How does a small helical binder grip a surface where nonpolar rings lie among charged side chains? That is the problem posed by this site on 2,4-dihydroxyhept-2-ene-1,7-dioic acid aldolase from Roseobacteraceae, where phenylalanines and a proline sit alongside aspartates, lysines and histidines. Covering the rings takes them out of water, but nearby charges must stay solvated or find partners.

Target sequence: MQDPIHDAGTFESANARQYMKQLCKHFAHKVETRLTDDTGEIDFPFGKAHLEATDARLDVRLAAPDEDGLLKARQVIDNHLCRFAFREEVKTVTWQSAA

Starting minibinder, 72 residues: SDEIYRRLIRAFRARDAAGLDRLLRRYAGQDRAVRRAYELARAYRRILRPRRYRRILFRIVRDLLLGYLGAN

All structures and binding effects here are predictions, not measurements, and they may be mistaken. Each variant is made from and compared with the baseline, the best design up to that point. Mutations are always in the binder.

What happens on changing Leu66 to Asp, in the binder's fourth helix?

Result: The mutation is predicted to be deleterious, and Leu66 stays. The leucine rests against the target's Phe46 and Lys72, whereas the variant cannot be placed reliably on the target. Aspartate could in principle pair with the lysine, but the cost of stripping water from a carboxylate beside a phenyl ring probably outweighs that.

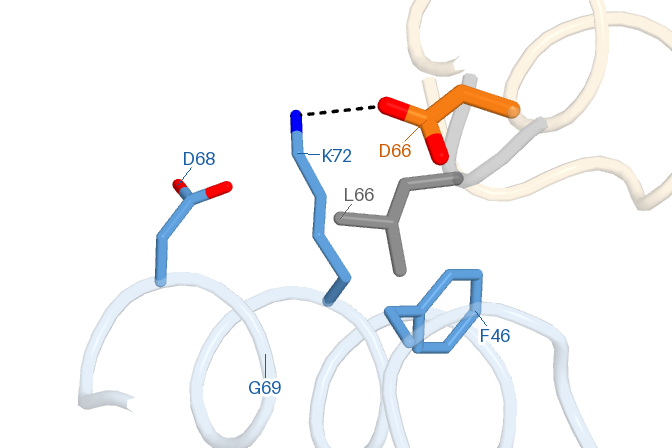
Leu66 to Asp, with the old side chain in gray, the new one in orange, and target residues Phe46, Asp68, Gly69 and Lys72 in blue. These views use one predicted model apiece and draw its polar contacts as dashes; some don't hold up in repeat predictions, and the text doesn't count them.

What about Ile9 to Trp in the first helix, together with Asn72 to Ser at the C-terminus?

Result: This variant underperforms in silico and is set aside. In the baseline, Ile9 touches the target's Pro45, and Asn72 makes backbone hydrogen bonds with the target's His26 and His80. The variant yields no trustworthy complex. Tryptophan may be too bulky here, but the effects of the two mutations cannot be separated.

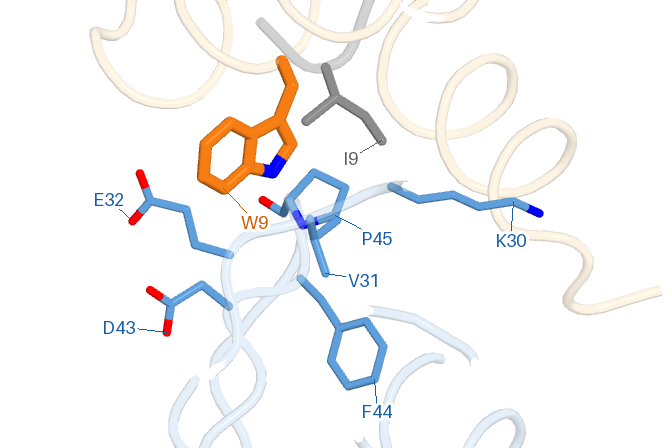
Ile9 to Trp, shown with target residues Lys30, Val31, Glu32, Asp43, Phe44 and Pro45.

How does the binder fare with Phe12 to Lys in the first helix and Tyr68 to Phe in the fourth?

Result: It is inferior by the score, so neither mutation is kept. Phe12 lies against the target's Pro45 and Tyr68 against its Lys30, and with both changed the binding arrangement becomes uncertain. Aromatic faces pair well with proline rings, making the lysine a plausible culprit, although the missing tyrosine hydroxyl could also matter.

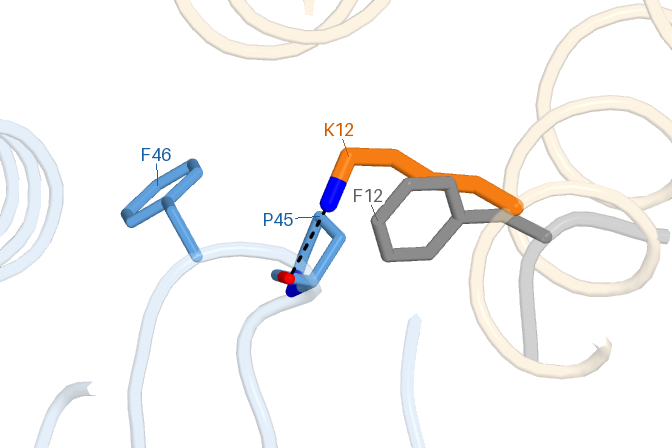
Phe12 to Lys, beside the target's Pro45 and Phe46.

What does Leu69 to Phe do, near the end of the fourth helix?

Result: It is predicted to be neutral, and the baseline keeps leucine. Leu69 nestles among the target's Phe27, Lys30, Pro45 and Phe46. Phenylalanine retains these partners and also reaches Val31 and Phe44, while binder Tyr68 gains a backbone hydrogen bond to target Lys30. However, binder Arg13 loses its packing against target Asp43 and its hydrogen bond to the Phe44 backbone, so gains and losses may cancel.

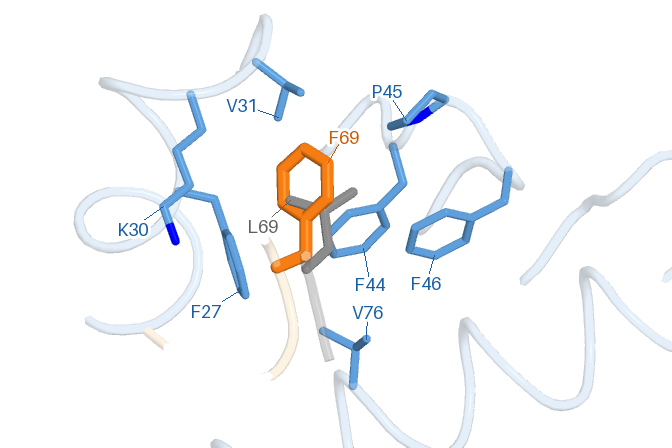
Leu69 to Phe, among target residues including Phe27, Lys30, Val31, Phe44, Pro45 and Phe46.

What comes of Gly67 to Tyr, in the same helix?

Result: The variant is about level by the score and is not adopted. Neither residue makes lasting contact with the target, so the added ring apparently has nothing to engage.

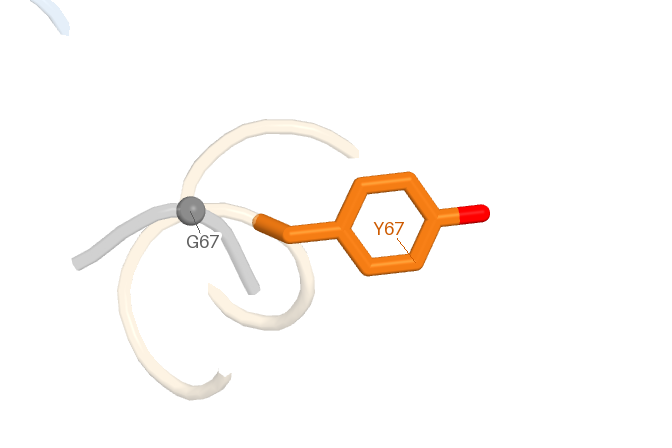
Gly67 to Tyr, with no target residue close enough to be drawn.

How does Ile9 to Glu affect the design?

Result: It is expected to hurt, and Ile9 remains. Isoleucine offers a nonpolar surface to the target's Pro45, while glutamate leaves the modelled complex poorly defined. A likely reason is that a negative charge suits neither the proline nor the target's nearby Glu32 and Asp43.

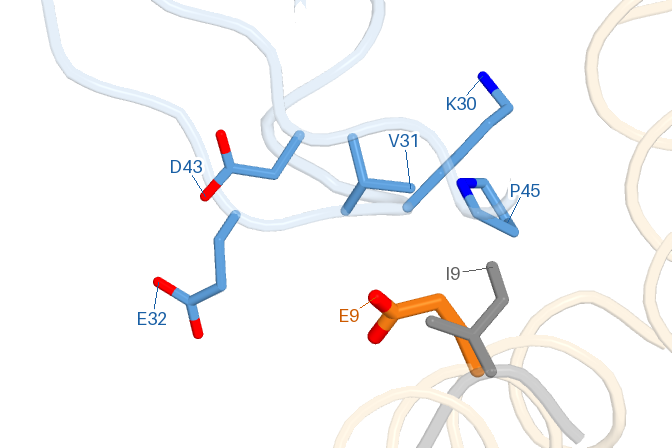
Ile9 to Glu, shown with target residues Lys30, Val31, Glu32, Asp43 and Pro45.

What if Phe12 to Gln is combined with Ala71 to Gln, at the end of the fourth helix?

Result: The pair is predicted to be deleterious and is dropped. Phe12 covers the target's Pro45, whereas Ala71 only grazes its Arg83, and the variant has no dependable placement. Both variants that put a polar, nonaromatic side chain at position 12 fall behind. This suggests that the ring matters, though neither tests it alone.

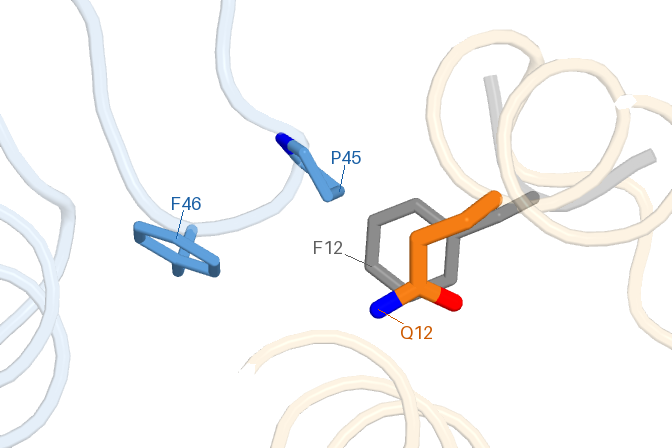
Phe12 to Gln, beside the target's Pro45 and Phe46.

What is the effect of Asn72 to Asp, at the binder's tail?

Result: The variant performs much like the baseline in silico, so Asn72 stays. Backbone hydrogen bonds with the target's His26 and His80 give way to one with Arg83, and the aspartate leans on target Lys30 and forms a salt bridge with it. The tail seems to exchange one set of polar contacts for another of similar worth.

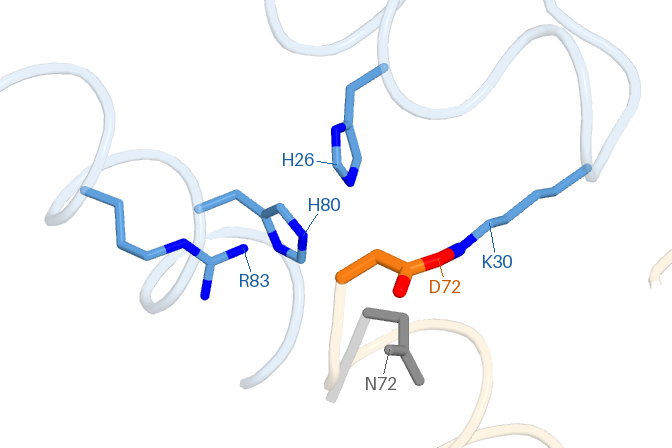
Asn72 to Asp, with the target's His26, Lys30, H is80 and Arg83.

How does the design respond to Gly67 to Arg?

Result: The mutation is predicted to be neutral and is not carried forward. Like glycine and tyrosine, arginine finds no steady partner on the target, and the position appears tolerant of both bulk and positive charge.

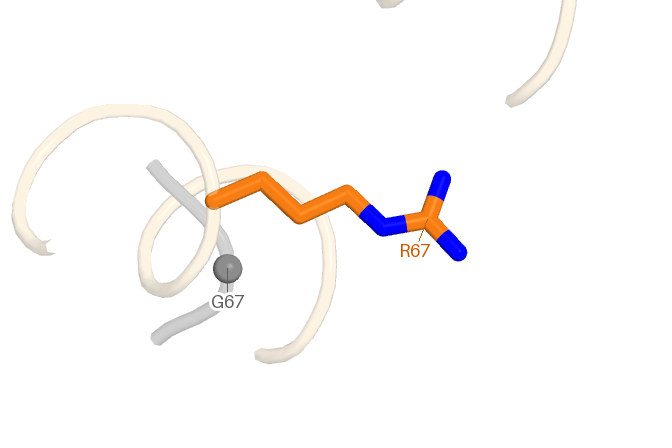
Gly67 to Arg, with no target residue near enough to appear.

What follows from Arg32 to Pro, in the third helix?

Result: It is expected neither to help nor to hurt, and Arg32 is retained. Neither residue engages the target. Proline often disrupts helices but seems tolerated here. Binder Ile9 loses touch with target Pro45, which hints that the harm from glutamate at position 9 involves more than losing that contact.

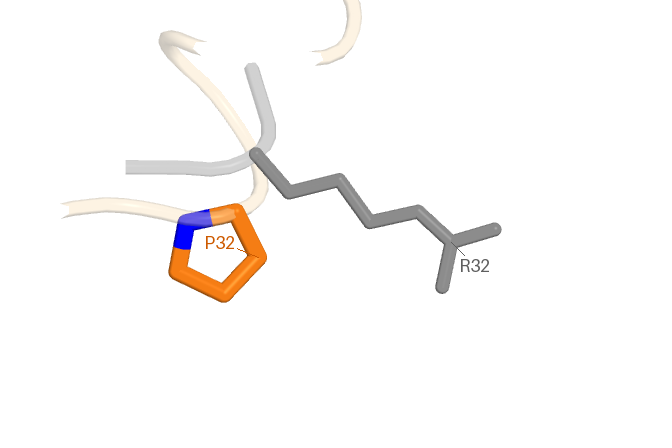
Arg32 to Pro, with no target residue within drawing distance.

What happens with Leu69 to Thr?

Result: The variant is inferior by the score, leaving the baseline unchanged. Leucine's fit among the target's Phe27, Lys30, Pro45 and Phe46 is replaced by an uncertain binding arrangement. Threonine is shorter, more polar and less suited to helices. Since phenylalanine is accepted, this position probably needs a sizeable hydrophobic side chain.

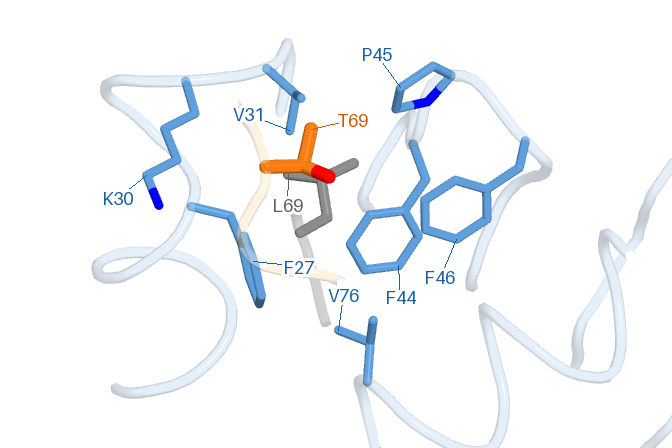
Leu69 to Thr, among target residues including Phe27, Lys30, Pro45, Phe46 and Val76.

What does Arg13 to Phe do, in the first helix?

Result: The variant is far superior by the score and becomes the baseline. Arg13 lies against the target's Asp43 and hydrogen-bonds to the backbone of Asp43 and Phe44. Phe13 gives up those bonds and settles against Phe44 and Pro45. Target Pro45 also gains contact with binder Arg62 and loses it with Ile9. Burying a ring on this nonpolar patch is plausibly worth more than hydrogen bonds for which water competes.

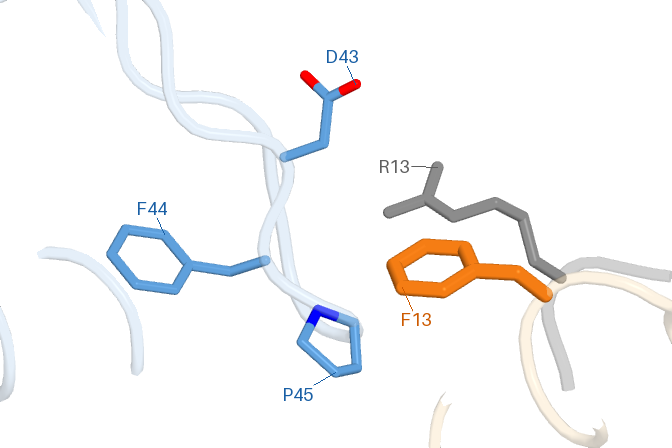
Arg13 to Phe, beside the target's Asp43, Phe44 and Pro45.

With Phe13 in place, what comes of Arg62 to Glu plus Leu66 to Ala, both in the fourth helix?

Result: This variant outperforms the baseline in silico by a wide margin, and both mutations are carried forward. Arg62 touches the target's Pro45 and Phe46 and forms salt bridges with its Asp66 and Asp68. Glu62 keeps the Phe46 contact and pairs with target Lys72 instead, despite lying near the like charge of Asp68. Binder Ala66 still meets Phe46 and Lys72, so leucine's length appears dispensable in this setting.

Elsewhere, binder Ile9 now touches target Lys30, and binder Gly70 gains a backbone hydrogen bond to target Asn79. The new charge pair and the smaller side chain may let the helix seat differently, but neither mutation can be credited alone.

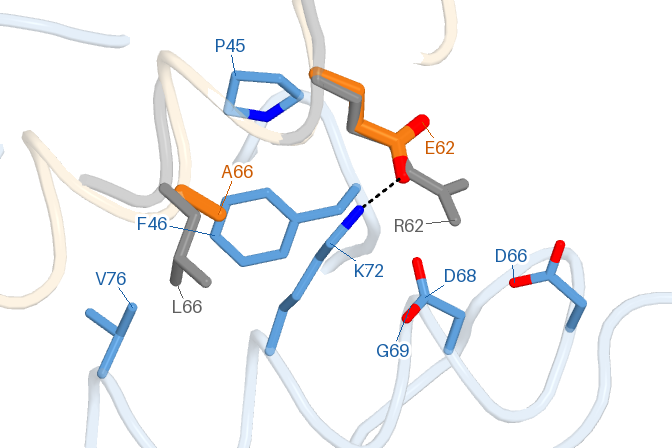
Arg62 to Glu and Leu66 to Ala, with target residues including Pro45, Phe46, Asp66, Asp68 and Lys72.

How do Phe12 to Tyr and Phe13 to Gly fare together?

Result: They are expected to hurt, and both phenylalanines stay. Tyr12 preserves the contact with the target's Pro45, but Gly13 has no side chain to cover Phe44 and Pro45. That loss, perhaps with a loosening of the helix by glycine, is the likelier cause, although tyrosine is not tested separately.

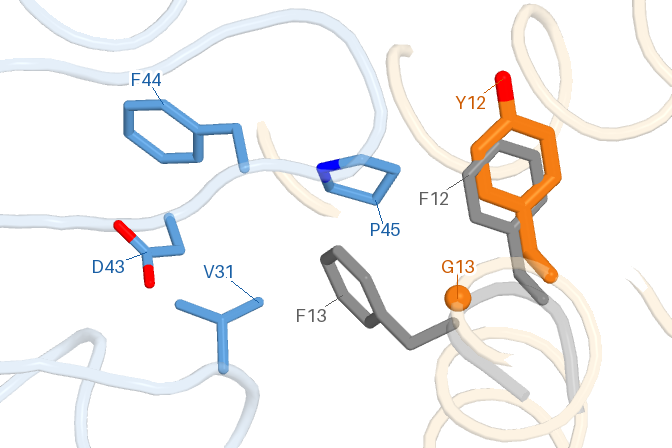
Phe12 to Tyr and Phe13 to Gly, with the target's Val31, Asp43, Phe44 and Pro45.

What about Phe13 to Ile on its own?

Result: The variant underperforms in silico and is not kept. Isoleucine makes no steady target contact where phenylalanine reaches Phe44 and Pro45. Binder Ile9 regains target Pro45, and binder Glu62 and Asp63 move clear of target Asp68, with Glu62 now near the target's Asp66 and resting on its Lys72. Hydrophobicity alone seems insufficient at position 13, where the reach and flat face of the ring probably count.

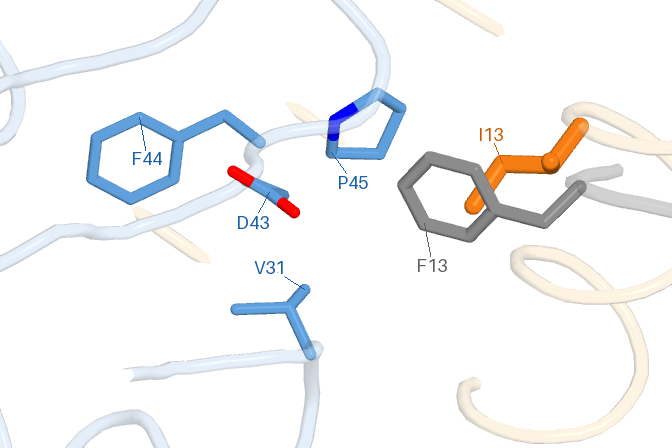
Phe13 to Ile, with the target's Val31, Asp43, Phe44 and Pro45.

What is the effect of Ala71 to Thr?

Result: It is predicted to be neutral, so Ala71 remains. Alanine just brushes the target's Arg83, while threonine makes a backbone hydrogen bond with it. Such a bond at the rim of the interface may offer little advantage over bonding to water.

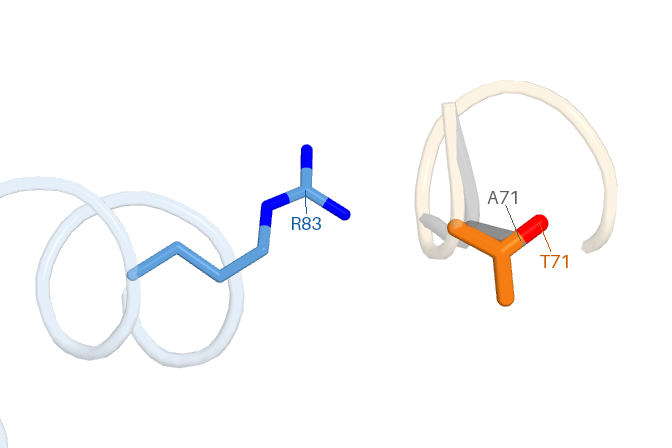
Ala71 to Thr, beside the target's Arg83.

Which design ranks highest overall?

It is the one carrying Arg13 to Phe, Arg62 to Glu and Leu66 to Ala. It is far superior to the start by the score, and its interface is modelled with confidence.

Final sequence: SDEIYRRLIRAFFARDAAGLDRLLRRYAGQDRAVRRAYELARAYRRILRPRRYRRILFRIVEDLLAGYLGAN

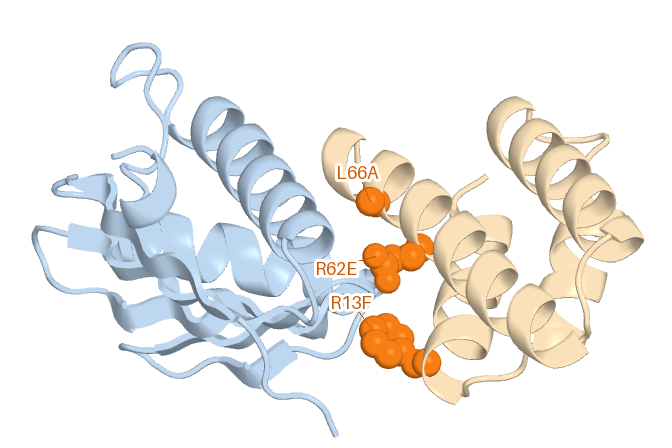
The whole final complex, with the target in pale blue, the binder in pale orange and the side chains that differ from the start as orange spheres.

What does this target want from a binder?

The predictions favor nonpolar cover for the target's Phe44, Pro45 and Phe46, supplied by the binder's first and fourth helices. On the first, that means phenylalanine at position 13, probably an aromatic ring at 12, and isoleucine at 9, which in the final complex meets target Lys30 and Val31. On the fourth, it means leucine or phenylalanine at 69, flanked by Leu65 against target Pro45 and Tyr68 against target Lys30. Binder Glu62 and Ala66 are favored as a pair. Charges are matched around this core, with binder Glu62 and Asp63 bridging to target Lys72, and binder Arg59 to target Asp66 and Asp68.

The predictions disfavor acidic side chains at binder positions 9 and 66, threonine at 69 and loss of the ring at 13. Less certainly, they also disfavor tryptophan at 9 and nonaromatic polar residues at 12. The single mutations tried at 32, 67, 71 and 72 make little difference to predicted binding.